Antibody Fv design against an antitoxin

The target is an antitoxin: MKRIEINKYIVADPQVCHGKPTFVGTRVMVWQVLEMLSAGESSKQIMEAFSSLTERHIKAALDYASSITREGYVVINPKIQVPA

The starting Fv, numbered sequentially along each chain: VH: QVQLLESGGKLVKPGGSLRLSCAASGFTFSHYAMIWIRQAPGKGLEWISYISKNGKKTIYADSLMGRFTISRDNAKNSLYLQMNSLRTEDTAVYYCARGEYGDPLTGLGGGEFDHWGQGTLVTVSS VL: DIVMTQSPLSLPVTPGEPASISCRSSQSLVNKFGSNDLEWYLQKPGQSPQLLIYLAKYRESGVPDRFSGSGSGTDFTLKISRVEAEDAGVYYCMQSRQTPFTFGGGTKVEIK

In silico complex, binder last:
């Protein structure tokens, strides 16, 4: 698995947070920002919680989410297989 | 690595037309807004035009007076500037630059032009 | 149009010494997020401009930490803590608050 630069602000690096999308140069995961947004937190509150981020990063998180949902999504198998 | 390469600059007479191209590589071109900026010889920088990632939003400096048209072809990773009714004051090096990722943040492109081409010289002279 | 005024126009600096460049705008550059829509660019001799600072104070990736931006509203400063020979060139501020985006007139930094 190799490092993938998703855009200017977001990277998937296997050595950072197990390859989950993070903001370049940080260990802040994109899903953390998206969860704060869905909980109704403002851009100001998010930047106070993660001082390394600006409104550009928050916008990039939303654009990333929009892009992947527009392309479709991977259906994760919700069934747990019971070993035989 | 991100690369931008302008082409098409040459000597033209006043009143003439010219189309500049900018070839992009090393990034997902269709996800970024793009910018044209020019610099007259020995002078400062002038922002002249913006195009959104999908090409649906364009903005021009008022000084162009409708003479220039920005366009893009995302299938060819290419940005264009069609210049008509050229004047001697249009003499400049023309740069393409990568604009912001995604859609405009506040209805405008951001000002973080993080990658620029090497420029192409347009000379307008009789 | 927002007018951007830079000073000084020319700045000779001895290597290892600090440098400070001023940029003033005719209107506030504060955006709806409370940030300032102000960028700094460096154009080294014979090269294209390169982004140094965005949102008045954040360094672009790969820019050495001797560069710092500060200021708010209409008054902005770029500082170089210890100038190196490679820092020579023309520095431009640009406002990105409203179209047309406009640059300052430039500050030529000379190393000698």
């Amino acid at each position: 698995m190799k490092r993938i630069e998703i855009n200017k602000y977001i990277v998937a690096d296997p050595q950072v947070c197990h390859g989950k999308p993070t903001f370049v140069g940080t260990r802040v995961m994109v899903w953390q920002v998206l969860e704060m947004l869905s909980a109704g937190e403002s851009s100001k509150q998010i930047m106070e919680a993660f001082s390394s981020l600006t409104e550009r990063h928050i916008k990039a998180a939303l654009d990333y989410a929009s892009s992947i949902t527009r392309e479709g999504y991977v259906v994760i198998n919700p069934k747990i297989q019971v070993p035989a | 690595q991100v690369q931008l390469l302008e082409s098409g600059g040459k000597l033209v007479k006043p009143g003439g037309s010219l189309r500049l191209s900018c070839a992009a590589s090393g990034f997902t071109f269709s996800h970024y807004a793009m910018i044209w900026i020019r610099q007259a010889p020995g002078k400062g920088l002038e922002w002249i035009s913006y195009i959104s990632k999908n090409g649906k939003k364009t903005i021009y400096a008022d000084s162009l007076m409708g003479r220039f048209t920005i366009s893009r072809d995302n299938a060819k990773n290419s940005l264009y500037l069609q210049m008509n009714s050229l004047r001697t004051e249009d003499t400049a090096v023309y740069y393409c630059a990568r604009g912001e990722y995604g859609d405009p943040l506040t209805g405008l492109g951001g000002g973080e032009f993080d990658h620029w081409g090497q420029g192409t010289l347009v000379t307008v002279s009789s | 149009d927002i007018v951007m005024t830079q000073s000084p126009l020319s700045l000779p600096v001895t290597p290892g010494e600090p440098a400070s460049i001023s940029c003033r705008s005719s209107q506030s550059l504060v955006n709806k997020f409370g940030s300032n829509d102000l960028e700094w660019y460096l154009q080294k001799p014979g090269q294209s401009p390169q982004l140094l600072i965005y949102l008045a104070k954040y360094r672009e990736s790969g820019v050495p930490d001797r560069f710092s931006g500060s200021g708010s509203g209409t008054d902005f400063t770029l500082k170089i803590s210890r100038v190196e020979a490679e820092d020579a060139g023309v520095y431009y501020c640009m406002q990105s608050r409203q179209t047309p985006f406009t640059f300052g007139g430039g500050t030529k930094v000379e190393i000698k």

All structures and binding outcomes here are computer predictions, not measurements.

Does a design with heavy-chain K56S + light-chain S35N retain, exceed or fall short of the binding of the starting Fv?

Prediction: It exceeds it. In CDR-L1, N35 keeps the hydrogen bond that serine makes to target E55, and its larger amide also packs against that residue. Heavy-chain position 56, in CDR-H2, has no stable target contact before or after, and light-chain D37 loses its salt bridge to target R56. The added packing may help, but neither mutation is tested alone. Both enter the parent sequence, the best design so far, on which new mutations are made.

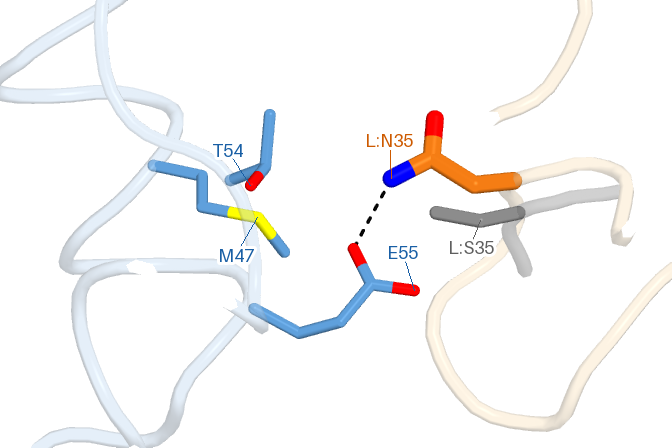
Light-chain S35N beside target M47, T54 and E55, with the old side chain gray, the new one orange and the target residues blue. In every panel, a dashed line is a polar contact in that particular model; a bond that most other predictions lack is treated as absent in the text.

If light-chain L55A + Y58H were the only difference from the parent sequence, would binding remain the same?

Prediction: No, it would decrease. In the parent's CDR-L2, L55 rests against target T54, E55 and R56, and Y58 against T54. Alanine removes most of the leucine's nonpolar surface, and histidine is a smaller ring than tyrosine. Lost packing is a plausible cause, though the variant cannot be placed reliably on the target. The parent is unchanged.

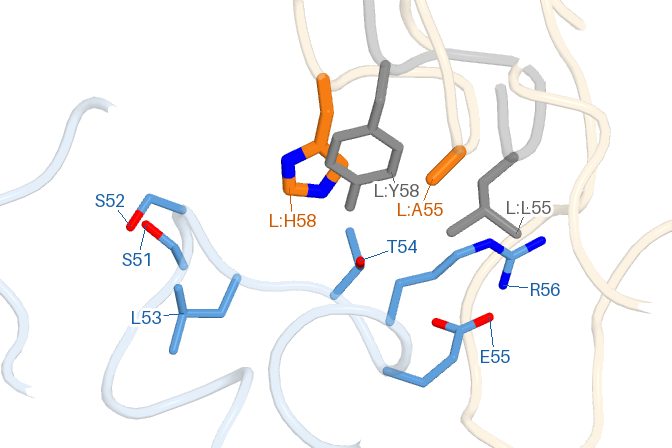
Light-chain L55A + Y58H with target residues S51 through R56.

Suppose heavy-chain D114Q is introduced. What happens to binding?

Prediction: It probably weakens sharply. D114, in CDR-H3, forms a salt bridge with target K8. Glutamine can still hydrogen-bond, but it is longer and uncharged. No dependable structure emerges for the variant, yet this single mutation suggests that a negative charge facing K8 matters greatly. D114 stays.

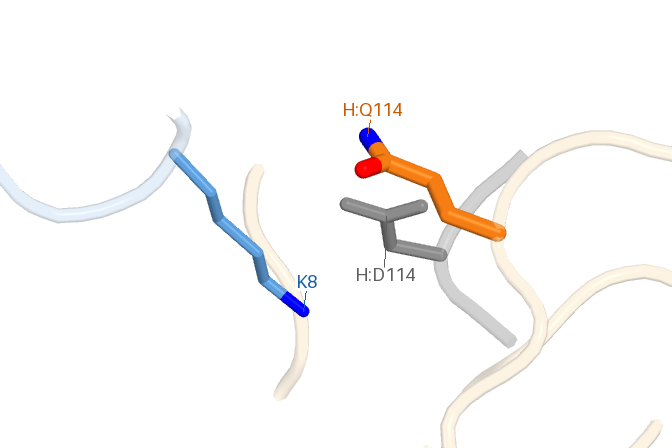
Heavy-chain D114Q beside target K8.

True or false: relative to the parent sequence, light-chain D37E + Y54Q favors binding.

Prediction: False; binding is about the same. The longer E37, in CDR-L1, reaches target R56 for a salt bridge but remains near the like charge of target E55. At framework position 54, tyrosine only grazes the target, whereas glutamine hydrogen-bonds to target Y9 and R56.

Elsewhere, heavy-chain D103 gains a backbone hydrogen bond to target D63, which also brings two acids close together, and packing on target E55 passes from light-chain L55 to heavy-chain L105. The gains and costs may cancel. Neither mutation is kept.

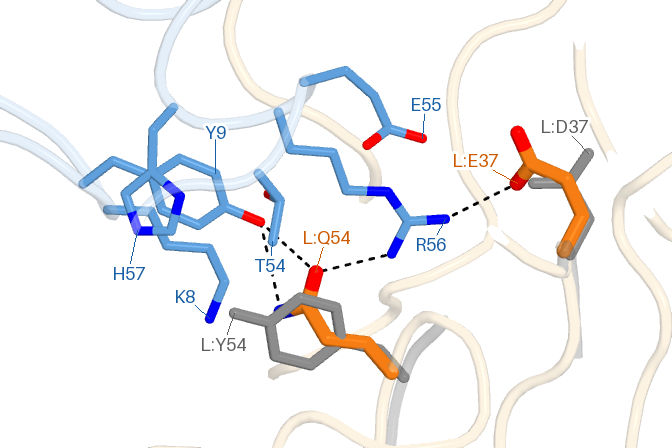
Light-chain D37E + Y54Q near target Y9, E55 and R56.

What effect does light-chain Y58N have on complex formation?

Prediction: It leaves complex formation essentially unaffected. The CDR-L2 tyrosine lies against target T54, while the smaller asparagine hardly reaches it. That packing therefore seems dispensable, which hints, without proving it, that L55A is the costlier half of L55A + Y58H. The parent keeps Y58.

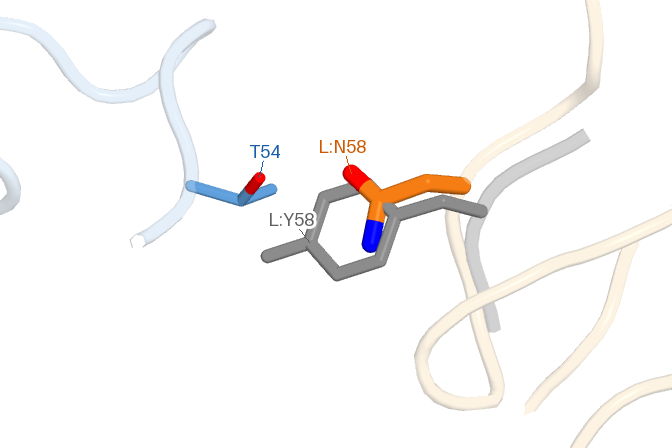
Light-chain Y58N beside target T54.

Does a design with heavy-chain E100D + L105E bind less or more avidly than the parent sequence?

Prediction: Far less avidly. Both positions lie in CDR-H3. In the parent, E100 only brushes target K59, and L105 has no persistent contact. One mutation shortens an acid and the other adds a charge to the loop, but the parent's contacts do not explain so large a loss, and the variant's placement is uncertain. Both are dropped.

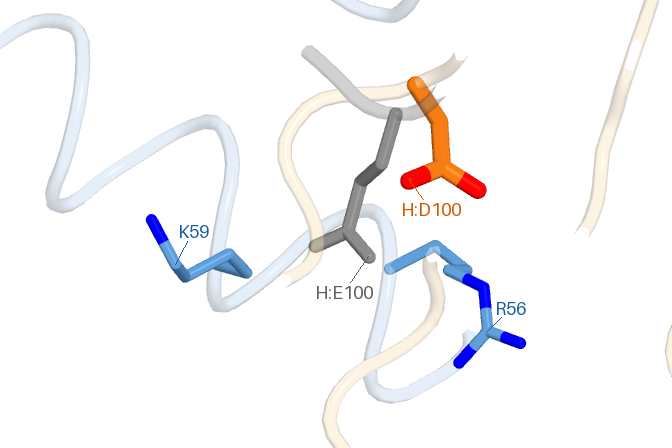
Heavy-chain E100D with target R56 and K59.

Does heavy-chain E100N alone retain, exceed or fall short of the binding of the parent sequence?

Prediction: It falls short. Asparagine is shorter than glutamate and neutral, and no trustworthy bound structure shows what it does here. Both replacements tried at this position shorten the side chain, so glutamate may supply the reach to bring a negative charge toward target K59, despite scant direct contact. E100 stays.

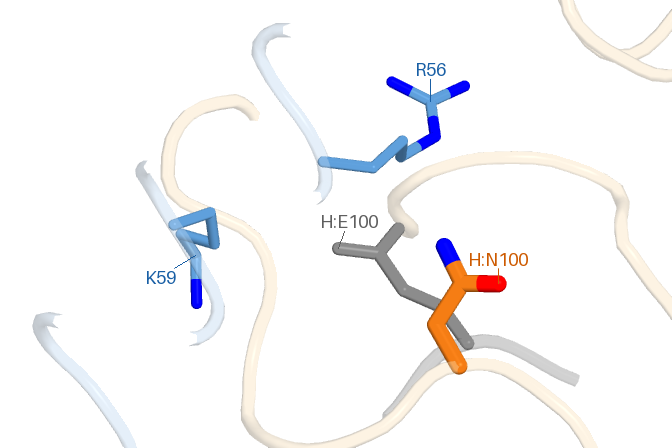
Heavy-chain E100N with target R56 and K59.

If heavy-chain D103Q + light-chain N31T were the only difference from the parent sequence, would binding remain the same?

Prediction: No, it would decrease greatly. D103, in CDR-H3, makes a backbone hydrogen bond to target K59, and N31, in CDR-L1, hydrogen-bonds to target E55. A backbone bond can survive a new side chain, but only if the loop keeps its shape, and the branched threonine may not reach E55. With no reliable model of this complex, either mutation could be responsible. Neither is kept.

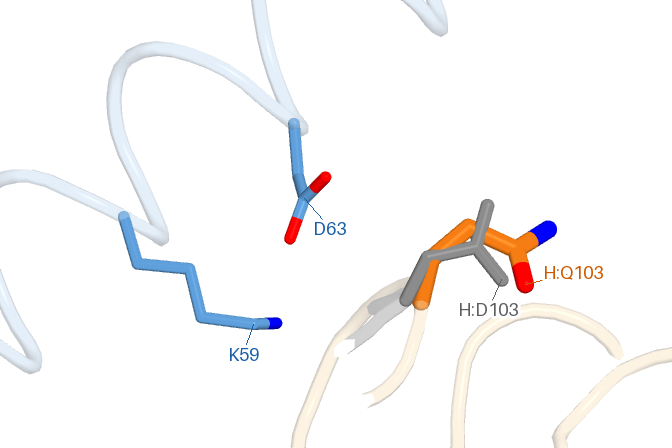
Heavy-chain D103Q near target K59 and D63.

Suppose heavy-chain L105F is introduced. What happens to binding?

Prediction: Probably little changes. Neither the parent's leucine nor the new phenylalanine holds a lasting target contact from this CDR-H3 position, so the larger hydrophobic group apparently has nothing to add. The parent keeps L105.

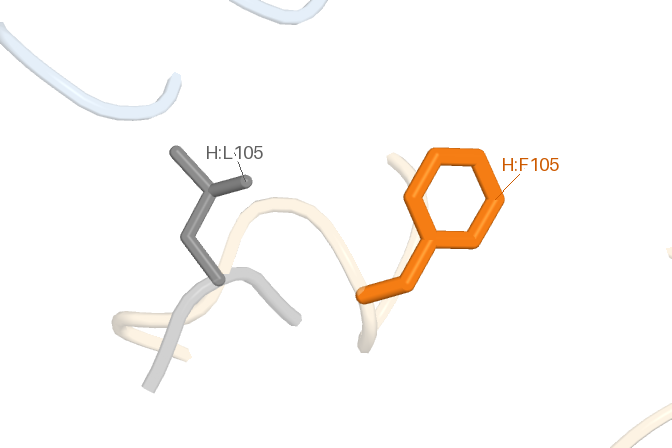
Heavy-chain L105F, with the old binder laid onto the new pose and no target residue close enough to draw.

True or false: relative to the parent sequence, light-chain Y54D favors binding.

Prediction: True. The framework tyrosine only skims target Y9, T54, R56 and H57, while aspartate packs against R56 and forms a salt bridge with it. Light-chain E39 also gains a salt bridge to R56, although light-chain L55 loses its packing on target E55.

Arginine's broad, positive guanidinium group can engage several carboxylates at once. Since the earlier design containing neutral Q54 shows no predicted gain, a well-placed charge seems the likely advantage here. Y54D joins the parent sequence.

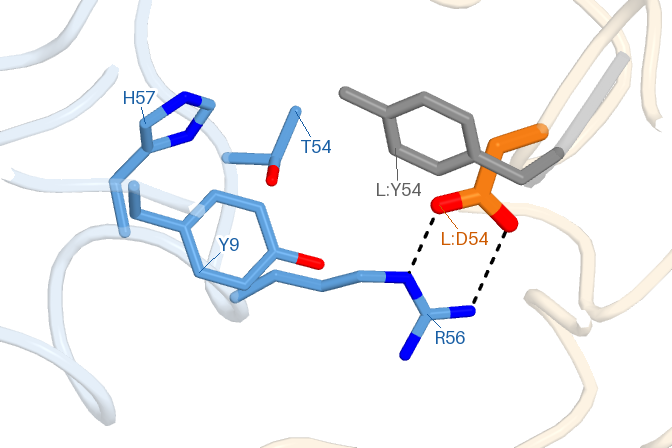
Light-chain Y54D among target Y9, T54, R56 and H57.

What effect does heavy-chain G110V + G111F have on complex formation?

Prediction: Complex formation is strongly disfavored. These CDR-H3 glycines make only glancing contact with target R56. Glycine takes little room and permits backbone angles that other residues resist, so bulky replacements may crowd R56 or displace its salt-bridge partner, heavy-chain E112. The variant yields no convincing bound structure to check this against, and the glycines stay.

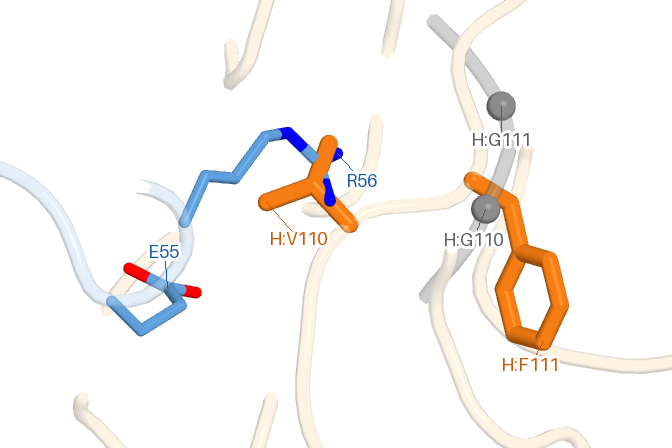
Heavy-chain G110V + G111F, laid onto the earlier design's pose, near target E55 and R56.

Does a design with heavy-chain D114W + light-chain Y58R bind less or more avidly than the parent sequence?

Prediction: Much less avidly. In the parent, D114 both packs against target K8 and pairs with its charge, while Y58 rests on target T54. Tryptophan cannot form that salt bridge, and arginine puts a flexible cation in place of a ring. The new contacts are uncertain. The loss echoes D114Q, though Y58R may contribute, and both mutations are discarded.

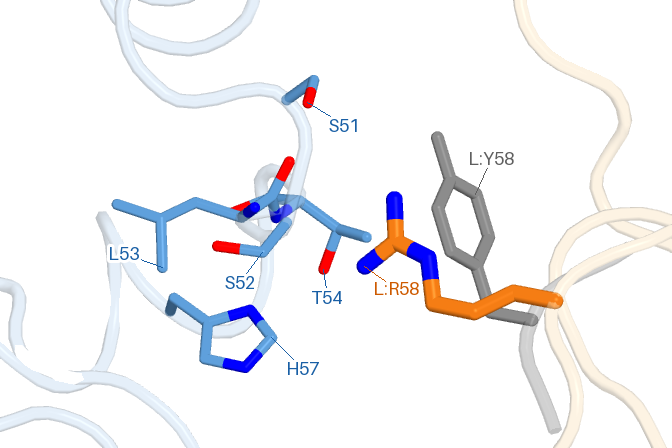
Light-chain Y58R, laid onto the earlier design's pose, near target S51 through T54 and H57.

Does heavy-chain Y101L retain, exceed or fall short of the binding of the parent sequence?

Prediction: It exceeds it. The CDR-H3 tyrosine hydrogen-bonds to target N7 and packs against N7, A60 and D63. Leucine gives up that hydrogen bond and nestles against target N7, Y9 and A60, keeping the backbone hydrogen bond to target K59. Heavy-chain K53 gains a salt bridge to target D63, while light-chain D54 loses its packing on target R56 but keeps the charge pair.

A compact nonpolar side chain may fit this patch better and leave D63 free for the lysine. Y101L is carried forward.

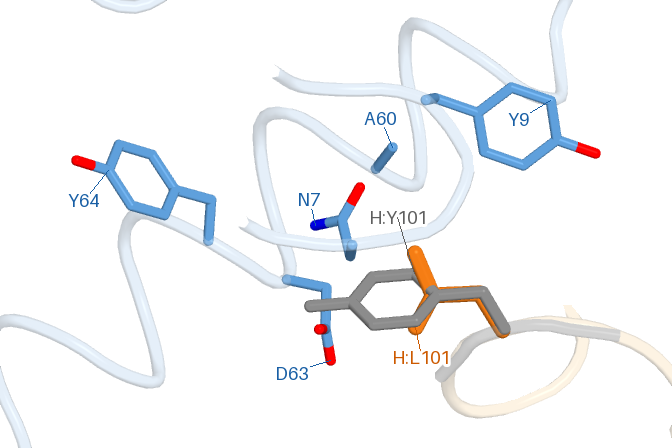
Heavy-chain Y101L among target N7, Y9, A60, D63 and Y64.

If heavy-chain D114F + light-chain D54F were the only difference from the parent sequence, would binding remain the same?

Prediction: No, it would fall steeply. D114 pairs with target K8 and D54 with target R56, and phenylalanine can replace neither salt bridge. Although the variant's binding mode is unresolved and the two effects cannot be separated, the result fits the earlier preference for aspartate at each site. Both acids stay.

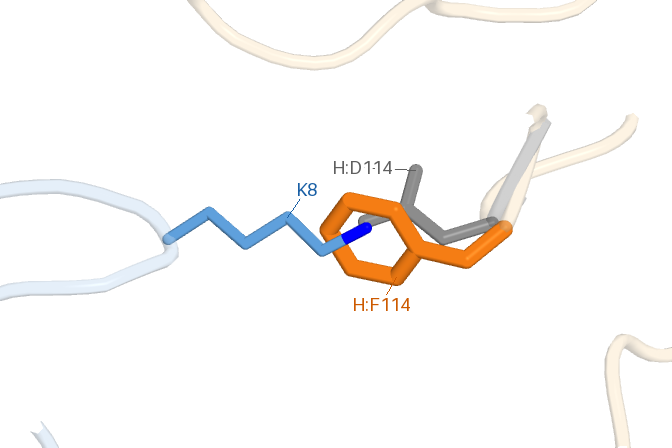
Heavy-chain D114F, laid onto the earlier design's pose, beside target K8.

Suppose light-chain T99I is introduced. What happens to binding?

Prediction: Probably very little. This CDR-L3 position has no consistent contact with the target as either threonine or isoleucine, so making it more hydrophobic seems to offer the interface nothing. The parent keeps T99.

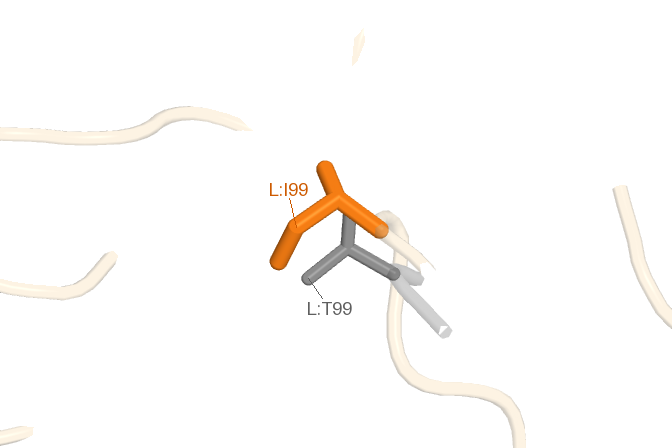
Light-chain T99I, with no target residue close enough to draw.

True or false: relative to the parent sequence, heavy-chain L101W + light-chain F33Y favors binding.

Prediction: False; it strongly disfavors binding. W101 packs against target N7, K59 and D63 and hydrogen-bonds to D63, but loses leucine's contacts with target Y9 and A60 and its backbone bond to K59. In CDR-L1, Y33 keeps the packing on target S43 and E55 and adds M47.

Two other hydrogen bonds vanish: that of heavy-chain Y32 to the backbone of target K8, and the backbone bond between heavy-chain D103 and target K59. The large indole may push CDR-H3 out of position, though F33Y could share the blame. Neither mutation is kept.

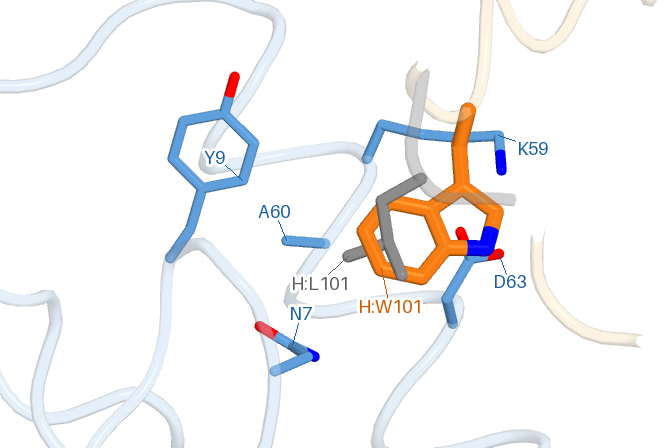
Heavy-chain L101W among target N7, Y9, K59, A60 and D63.

The best design overall carries heavy-chain K56S + Y101L and light-chain S35N + Y54D. It is predicted to bind far better than the starting Fv, with moderate confidence in the modelled interface.

Its sequence is: VH: QVQLLESGGKLVKPGGSLRLSCAASGFTFSHYAMIWIRQAPGKGLEWISYISKNGSKTIYADSLMGRFTISRDNAKNSLYLQMNSLRTEDTAVYYCARGELGDPLTGLGGGEFDHWGQGTLVTVSS VL: DIVMTQSPLSLPVTPGEPASISCRSSQSLVNKFGNNDLEWYLQKPGQSPQLLIDLAKYRESGVPDRFSGSGSGTDFTLKISRVEAEDAGVYYCMQSRQTPFTFGGGTKVEIK

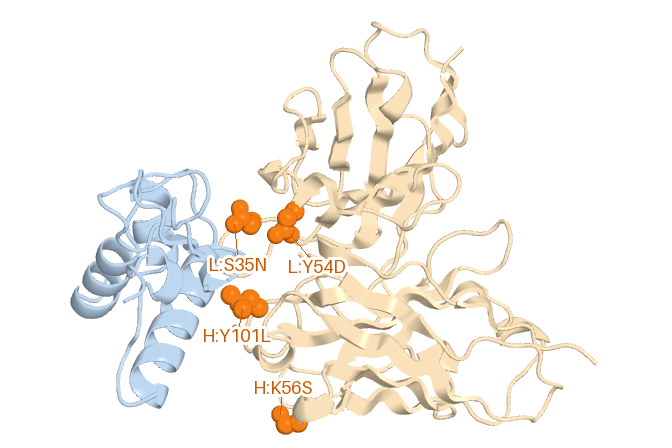
The whole final complex, with the target pale blue, the binder pale orange and the side chains that differ from the start as orange spheres.

Against this target, the predictions favor acids placed to meet its basic residues. Target K8 pairs with heavy-chain D114 and light-chain E60, target R56 with heavy-chain E112 and light-chain E39 and D54, and target K59 with heavy-chain E100. The target's own acids take other partners: hydrogen-bonding amides at light-chain 31 and 35 for E55, and heavy-chain K53 for D63.

For packing, the predictions favor a medium-sized aliphatic residue at heavy-chain 101 against target N7, Y9 and A60, with nonpolar light-chain F33 and L55 flanking target E55 and the backbone bonds between CDR-H3 and target K59 intact. They argue against removing the charge at heavy-chain 114, shortening heavy-chain E100, or replacing both heavy-chain G110 and G111 with bulky residues. Larger side chains that add contacts are not expected to help if existing salt bridges and backbone hydrogen bonds are lost in exchange.